Researcher: The target is a Halolactibacillus acetyltransferase, or possibly one domain of it: MERLKLVLPTPEYKAACLDYRKEFEQFNEVMHGTAGLSHVESFEAWLKDIQNSYLEEELTDDRVPATTYLAVTVDTHHLIGMVNIRHRLNDVLKTSGGHIGYSVRASERQRGYATEMLGLALKKCQSLHIPRVLVTCDQDNIASAKTIKNNHGQLDQAFMHEGTMIEHYWIDLTEEA

The starting design is a 63-residue minibinder: GLEFKLVIDIEPFRKPGMSEEELAREMAKGIAELLDLDFEEFDYKVTFNEKKGRAKVELKEKN

Co-folded model of the target and the binder:
Amino acid sequence: MERLKLVLPTPEYKAACLDYRKEFEQFNEVMHGTAGLSHVESFEAWLKDIQNSYLEEELTDDRVPATTYLAVTVDTHHLIGMVNIRHRLNDVLKTSGGHIGYSVRASERQRGYATEMLGLALKKCQSLHIPRVLVTCDQDNIASAKTIKNNHGQLDQAFMHEGTMIEHYWIDLTEEA
Amino acid sequence: GLEFKLVIDIEPFRKPGMSEEELAREMAKGIAELLDLDFEEFDYKVTFNEKKGRAKVELKEKN
Repeated sequence: MERLKLVLPTPEYKAACLDYRKEFEQFNEVMHGTAGLSHVESFEAWLKDIQNSYLEEELTDDRVPATTYLAVTVDTHHLIGMVNIRHRLNDVLKTSGGHIGYSVRASERQRGYATEMLGLALKKCQSLHIPRVLVTCDQDNIASAKTIKNNHGQLDQAFMHEGTMIEHYWIDLTEEA
Repeated sequence: GLEFKLVIDIEPFRKPGMSEEELAREMAKGIAELLDLDFEEFDYKVTFNEKKGRAKVELKEKN
């Protein structure tokens, strides 16, 4: 039985999203997979920007179409994490971002949620018929690497990027008959 | 009713021998799944831009 579901952000989640950001700020941590929630002037501006991120092909080479989800508990709708799925890769994403960025709030870590969230995100990638999904993590991020491996990620190689070794994992979604 | 519009890549959905109508349906189905929508409750329209390799997929909730 699934404990989490992925939902699109709506105004009803405003307080939860701002509290999520506050938790990351309290721990001085970076929110991955939130389409810039850390830098927006308002929740309403963020919501409008993420809704526009999949509407128009006029996005430049610097931006790709993407869908942002909240990962909430099925019973209580408690916000556990966030996921951003890029529908294709540009040069930056091929190096450091990949198809899927995600985060789990500190108070909810080490409960298997990251593994479940990535699994749900991969189902969304299957809906887009993405045959192989790139997921990256810093080389020293053991928890993230375990999350990716638990979802059958295969380490391809590691690159030095802006002073950090980044591991590239590929997850094959090609369906075998 | 609810309406959604997305621009997505065509080629991941294409298969040999697939008609344009079949391709449009598969792309609309994929978007419905992406957005957790019941595909049968939506009308769809797909506008192809083959030069750019992308299509606009529009879903509109049936009355």

How does it sit?

Modeller: Its first strand pairs with the backbone of target Tyr54, the following loop covers target Leu128 and His129, and its helix meets target Tyr69 and Lys124. Nothing is measured in a lab: structures and effects alike come from a predictive model.

Researcher: The first trial is I8S/D36W/N49Y. Binder Ile8 grazes target His87 and Leu128, Asp36 grazes target Lys124, and Asn49 grazes target Glu57. Does predicted affinity rise?

Modeller: No, it falls sharply, and no reliable pose emerges. Such faint original contacts don't explain that.

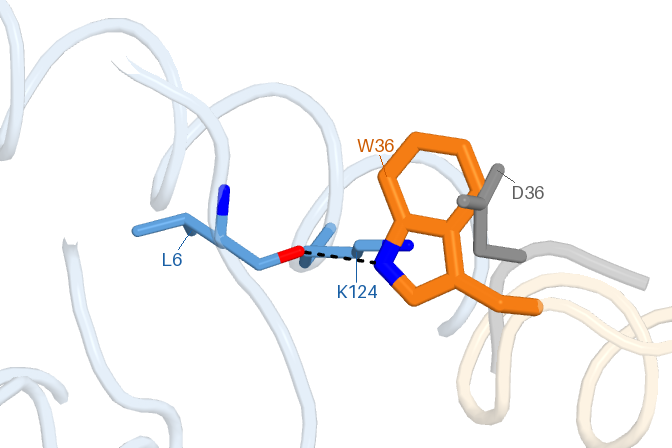
D36W near target Leu6 and Lys124, with the old side chain gray, the new one orange and target residues blue. In every panel, a dashed line is a polar contact in that particular model; the discussion ignores those that don't recur across predictions.

Researcher: Next is L6A/F13Q/E33Q. Binder Leu6 rests on target Tyr54, Phe13 covers target Leu128 and His129, and Glu33 hydrogen-bonds to target Lys124 and Ser127. Which ranks higher, variant or baseline?

Modeller: The baseline is predicted to bind more strongly. Gln13 trades packing against Leu128 for a backbone hydrogen bond, and Gln33 loses the Ser127 bond. Either could contribute.

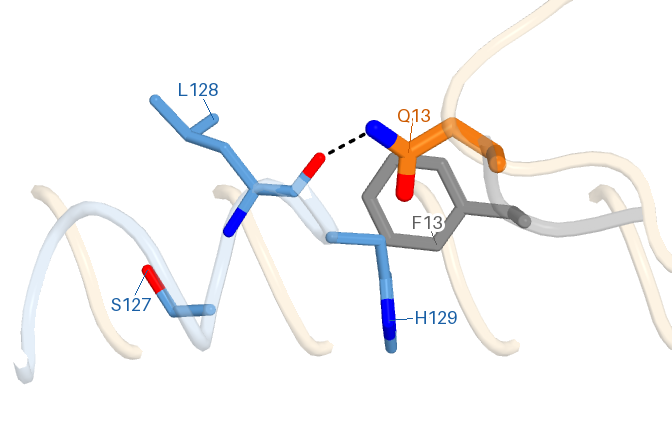
F13Q beside target Ser127, Leu128 and His129.

Researcher: In K5E/I8M/N49F, binder Lys5 brushes target Tyr54 and Leu55, while Ile8 and Asn49 have their faint contacts. Gain, loss or wash?

Modeller: A predicted loss. Met8 settles against target His87, but binder Leu34 stops packing against target Lys124, which may outweigh it.

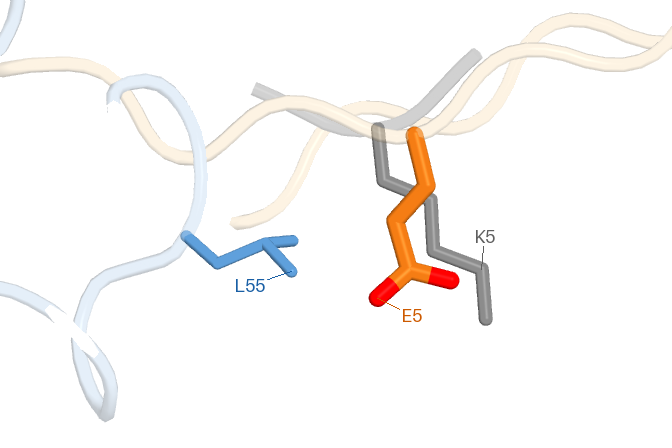
K5E beside target Leu55.

Researcher: Take L6A/D9T/L34G. Besides Leu6's contact, binder Asp9 salt-bridges target Arg88, and Leu34 meets target Tyr69, Lys124 and Leu128. Improvement or liability?

Modeller: A severe predicted liability, with no dependable pose. Glycine removes a hydrophobic side chain and tends to loosen helices; losing Asp9's charge may also hurt.

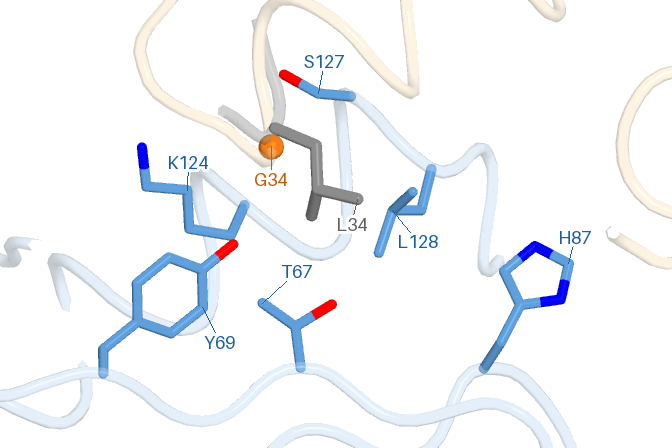
L34G among target Tyr69, Lys124 and Leu128.

Researcher: With P12A/F13L/D36Q, binder Pro12 and Phe13 start against target His129, and Asp36 near target Lys124. Does modelled affinity improve?

Modeller: No, it drops steeply. Gln36 hydrogen-bonds to the backbone of target Leu6 and Leu8, but Leu13 misses target Leu128 and the Arg88 salt bridge disappears. The new bonds apparently cannot compensate.

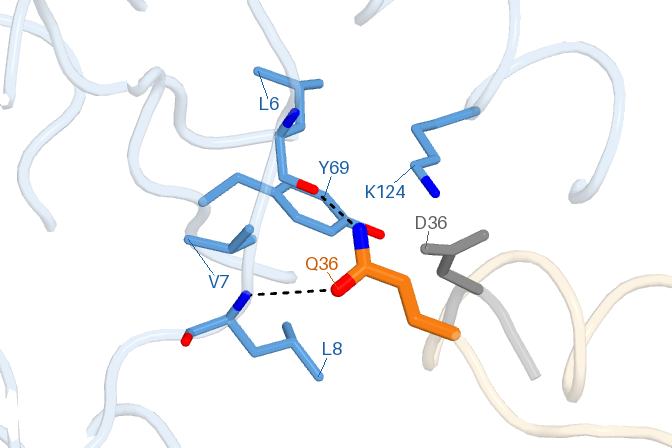
D36Q near target Leu6, Leu8 and Lys124.

Researcher: F13E/L34E/N49P replaces both binder residues that pack against target Leu128, plus peripheral Asn49. How does it rank?

Modeller: The baseline is predicted far stronger, and the variant has no credible placement. Charges probably suit that greasy surface poorly, and proline may disrupt the binder's second strand.

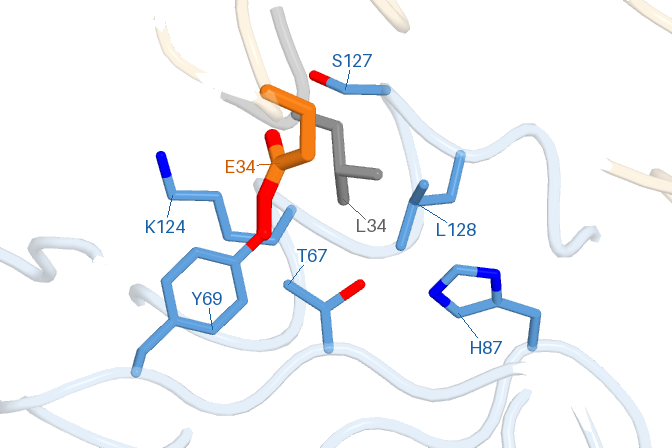
L34E among target Tyr69, Lys124 and Leu128.

Researcher: Now V7A/E11K/P12L. Binder Val7 pairs with target Tyr54 and touches Glu56, Glu11 has no lasting partner, and Pro12 touches target His129. Gain, loss or wash?

Modeller: A predicted gain, so all three enter the baseline. Ala7 keeps the pairing and meets target Leu55, while Leu12 adds target Ile130. Broader hydrophobic contact plausibly helps.

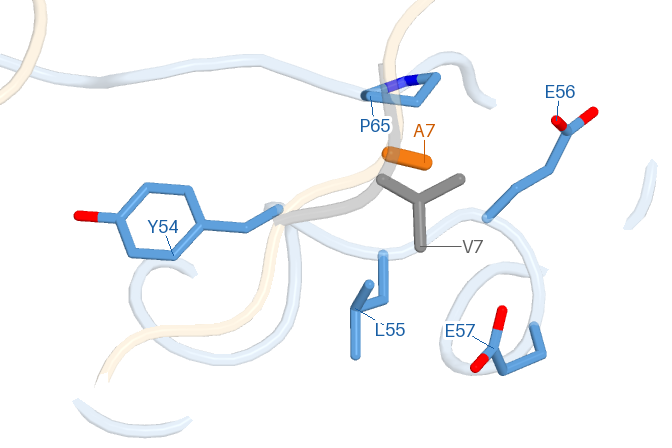
V7A beside target Tyr54, Leu55 and Glu56.

Researcher: L6F/L12F/F13N changes the binder's Leu6, against target Tyr54, and the loop pair covering target Leu128, His129 and Ile130. Help or hindrance?

Modeller: A major predicted hindrance, leaving no trustworthy pose. The added rings may crowd the interface, and asparagine offers little hydrophobic surface.

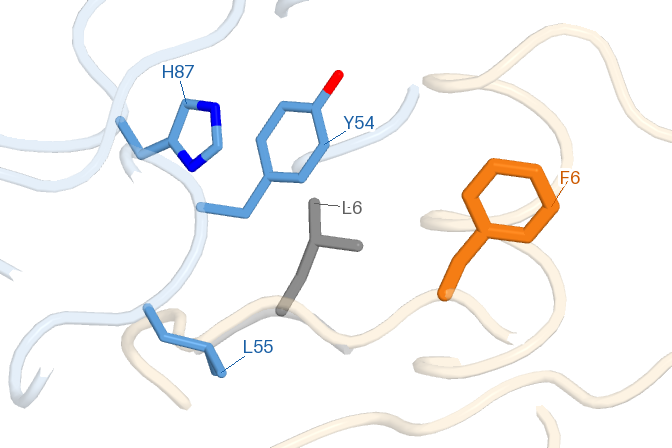
L6F near target Tyr54, Leu55 and His87, with the variant laid onto the earlier pose.

Researcher: Consider L34V/L35F/R54Y. Binder Leu34 meets target Tyr69, Lys124 and Leu128, and Leu35 touches target Leu8. Binder Arg54 salt-bridges target Glu56 but lies near the like-charged target Arg88. Is predicted affinity higher?

Modeller: Yes, and this becomes the baseline. Val34 touches target Thr67 and Leu128, and Phe35 spans target Leu8 and Tyr54. Binder Tyr54 rests on target Glu56 and Pro65 and hydrogen-bonds to Arg88. Added packing and relieved repulsion could both contribute.

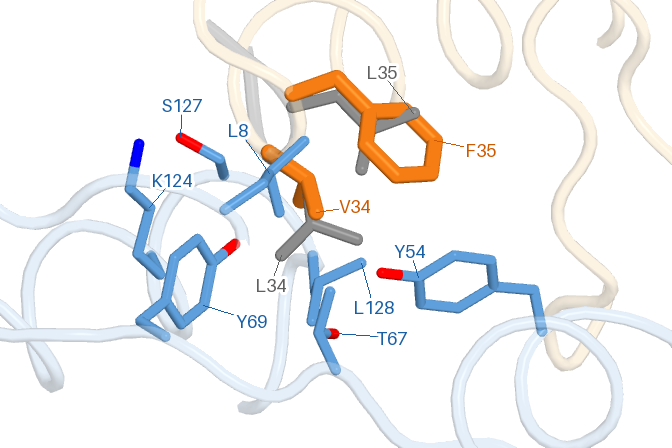
L34V/L35F near target Leu8, Tyr54, Thr67 and Leu128.

Researcher: D9T/F13S/I31F alters the binder's bridge to target Arg88, its ring over target Leu128, and Ile31, which skims Leu128. Variant or baseline?

Modeller: The baseline, by a wide predicted margin. The pose shifts, and Thr9 replaces binder Ala7 in pairing with target Tyr54. Ser13 touches only target His129, and Phe31 nothing consistently. Losing both bridge and ring may let the strand slip.

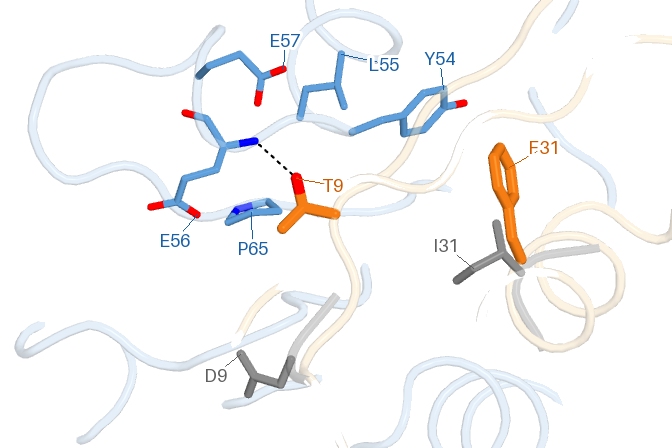
D9T/I31F with target Tyr54, Glu56 and Pro65, the old binder laid onto the new pose.

Researcher: In L12P/A28V/V34I, binder Leu12 touches target His129 and Ile130, Ala28 has no stable contact, and Val34 meets target Thr67, Tyr69 and Leu128. Gain, loss or wash?

Modeller: A predicted loss. Ile34 reaches target Lys124, but Pro12 gives up Ile130, and the pose moves so that binder Lys5 takes over the strand pairing. Reduced loop packing may be responsible.

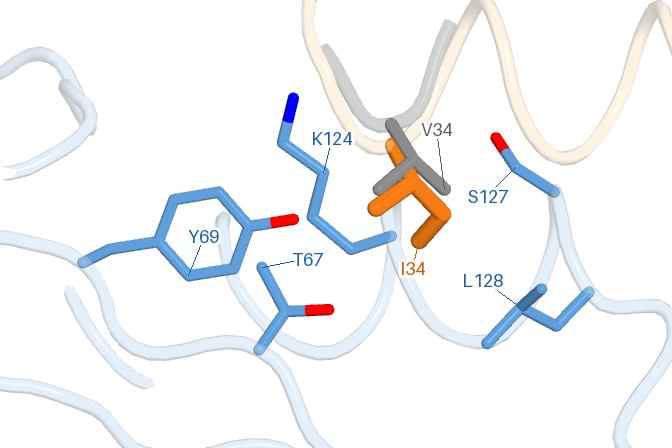
V34I among target Thr67, Lys124 and Leu128.

Researcher: D9E/V34I/Y54R changes Val34 on that same patch, along with binder Asp9 and Tyr54, both touching target Arg88. Improvement or liability?

Modeller: Neither; it is predicted about neutral, so the baseline stays. Glu9 keeps the salt bridge, and Ile34 adds target Lys124. Arg54 bridges target Glu56 but puts positive charge near Arg88 again. These effects may cancel.

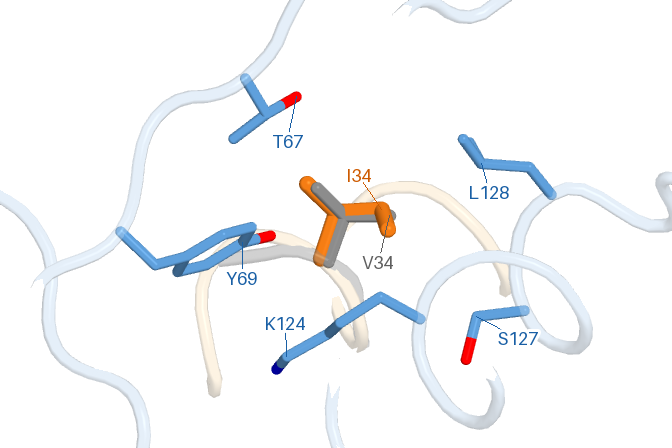
V34I beside target Tyr69, Lys124 and Leu128.

Researcher: For R25K/I31A/V34I, binder Arg25 has no regular partner, Ile31 skims target Leu128, and Val34 sits between target Thr67 and Leu128. Does modelled affinity increase?

Modeller: Yes, and all three carry forward. Ile34 adds target Lys124, and binder Leu12 gains a backbone hydrogen bond to target His129. Neither Lys25 nor Ala31 holds a target contact. Ala31 might make room for Ile34, which brings no gain in its earlier combinations.

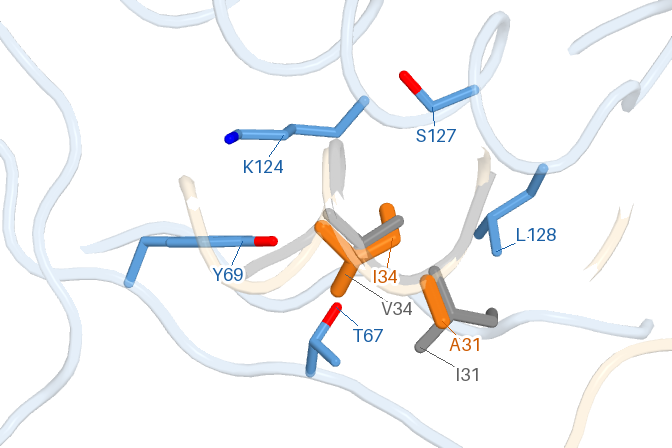
V34I/I31A near target Thr67, Lys124 and Leu128.

Researcher: L12P/F35L/Y54R restores three starting residues. Binder Leu12 currently touches target His129 and Ile130, Phe35 target Leu8 and Tyr54, and binder Tyr54 target Glu56, Pro65 and Arg88. Which design ranks higher?

Modeller: The baseline is predicted stronger. Pro12 loses Ile130 and the His129 bond, Leu35 loses target Tyr54, and Arg54 regains the Glu56 bridge but faces Arg88. Thinner packing is a plausible cause.

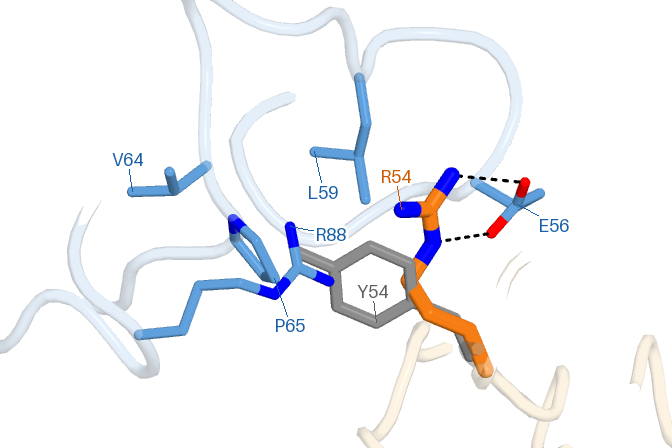
Y54R near target Glu56, Leu59 and Arg88.

Researcher: Then E33F/F35R/K56Y. Binder Glu33 bonds to target Lys124 and Ser127, Phe35 spans target Leu8 and Tyr54, and Lys56 touches target Leu55 and salt-bridges Glu57. Gain, loss or wash?

Modeller: A large predicted loss. Phe33 drops the Ser127 bond, Arg35 leaves target Tyr54 for the backbone of target Gln51, and Tyr56 forfeits the bridge. Binder Ala7 also loses its Tyr54 pairing, suggesting these swaps unsettle the strand.

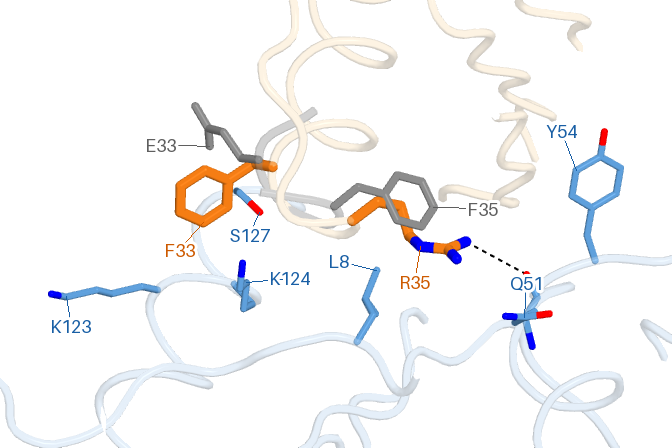
E33F/F35R near target Leu8, Gln51, Tyr54 and Ser127.

Researcher: In F13T/I34D/K52E, binder Phe13 and Ile34 both cover target Leu128, while Lys52 touches target Glu56 and bonds to Arg88 through its backbone. Help or hindrance?

Modeller: A severe predicted hindrance, with no convincing pose. The swaps probably strip Leu128 of hydrophobic partners, and Glu52 may repel Glu56.

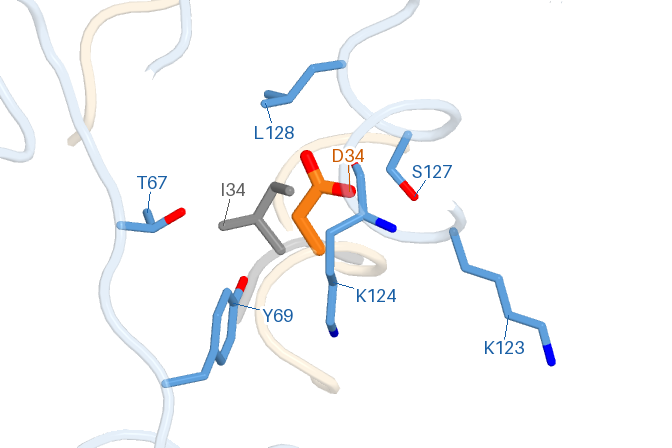
I34D near target Thr67, Lys124 and Leu128, with the variant laid onto the earlier pose.

Researcher: Which design is best overall?

Modeller: The one carrying V7A/E11K/P12L/R25K/I31A/L34I/L35F/R54Y, with a confident modelled interface and much stronger predicted binding than the start: GLEFKLAIDIKLFRKPGMSEEELAKEMAKGAAEIFDLDFEEFDYKVTFNEKKGYAKVELKEKN

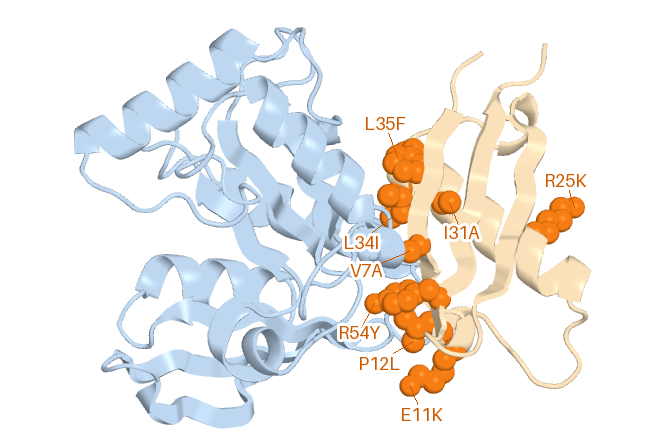
The final complex, with the target pale blue, the binder pale orange and changed side chains as orange spheres.

Researcher: What does this target want from a binder?

Modeller: No swap is tested alone, so each preference is inferred. The predictions favor hydrophobic cover from target Leu128 to Ile130: binder Leu12, Phe13 and an aliphatic residue at 34, here isoleucine alongside Ala31. They also favor Leu6 and Phe35 against target Tyr54, with Ala7 pairing to its backbone.

Among the binder's polar contacts, they favor an acid at 9 for target Arg88, Glu33 for target Ser127 and Lys56 for target Glu57. Tyrosine suits binder position 54, though arginine is tolerated in one combination.

They argue against replacing Phe13, putting glycine or an acid at 34, returning proline to 12, or shifting the strand pairing.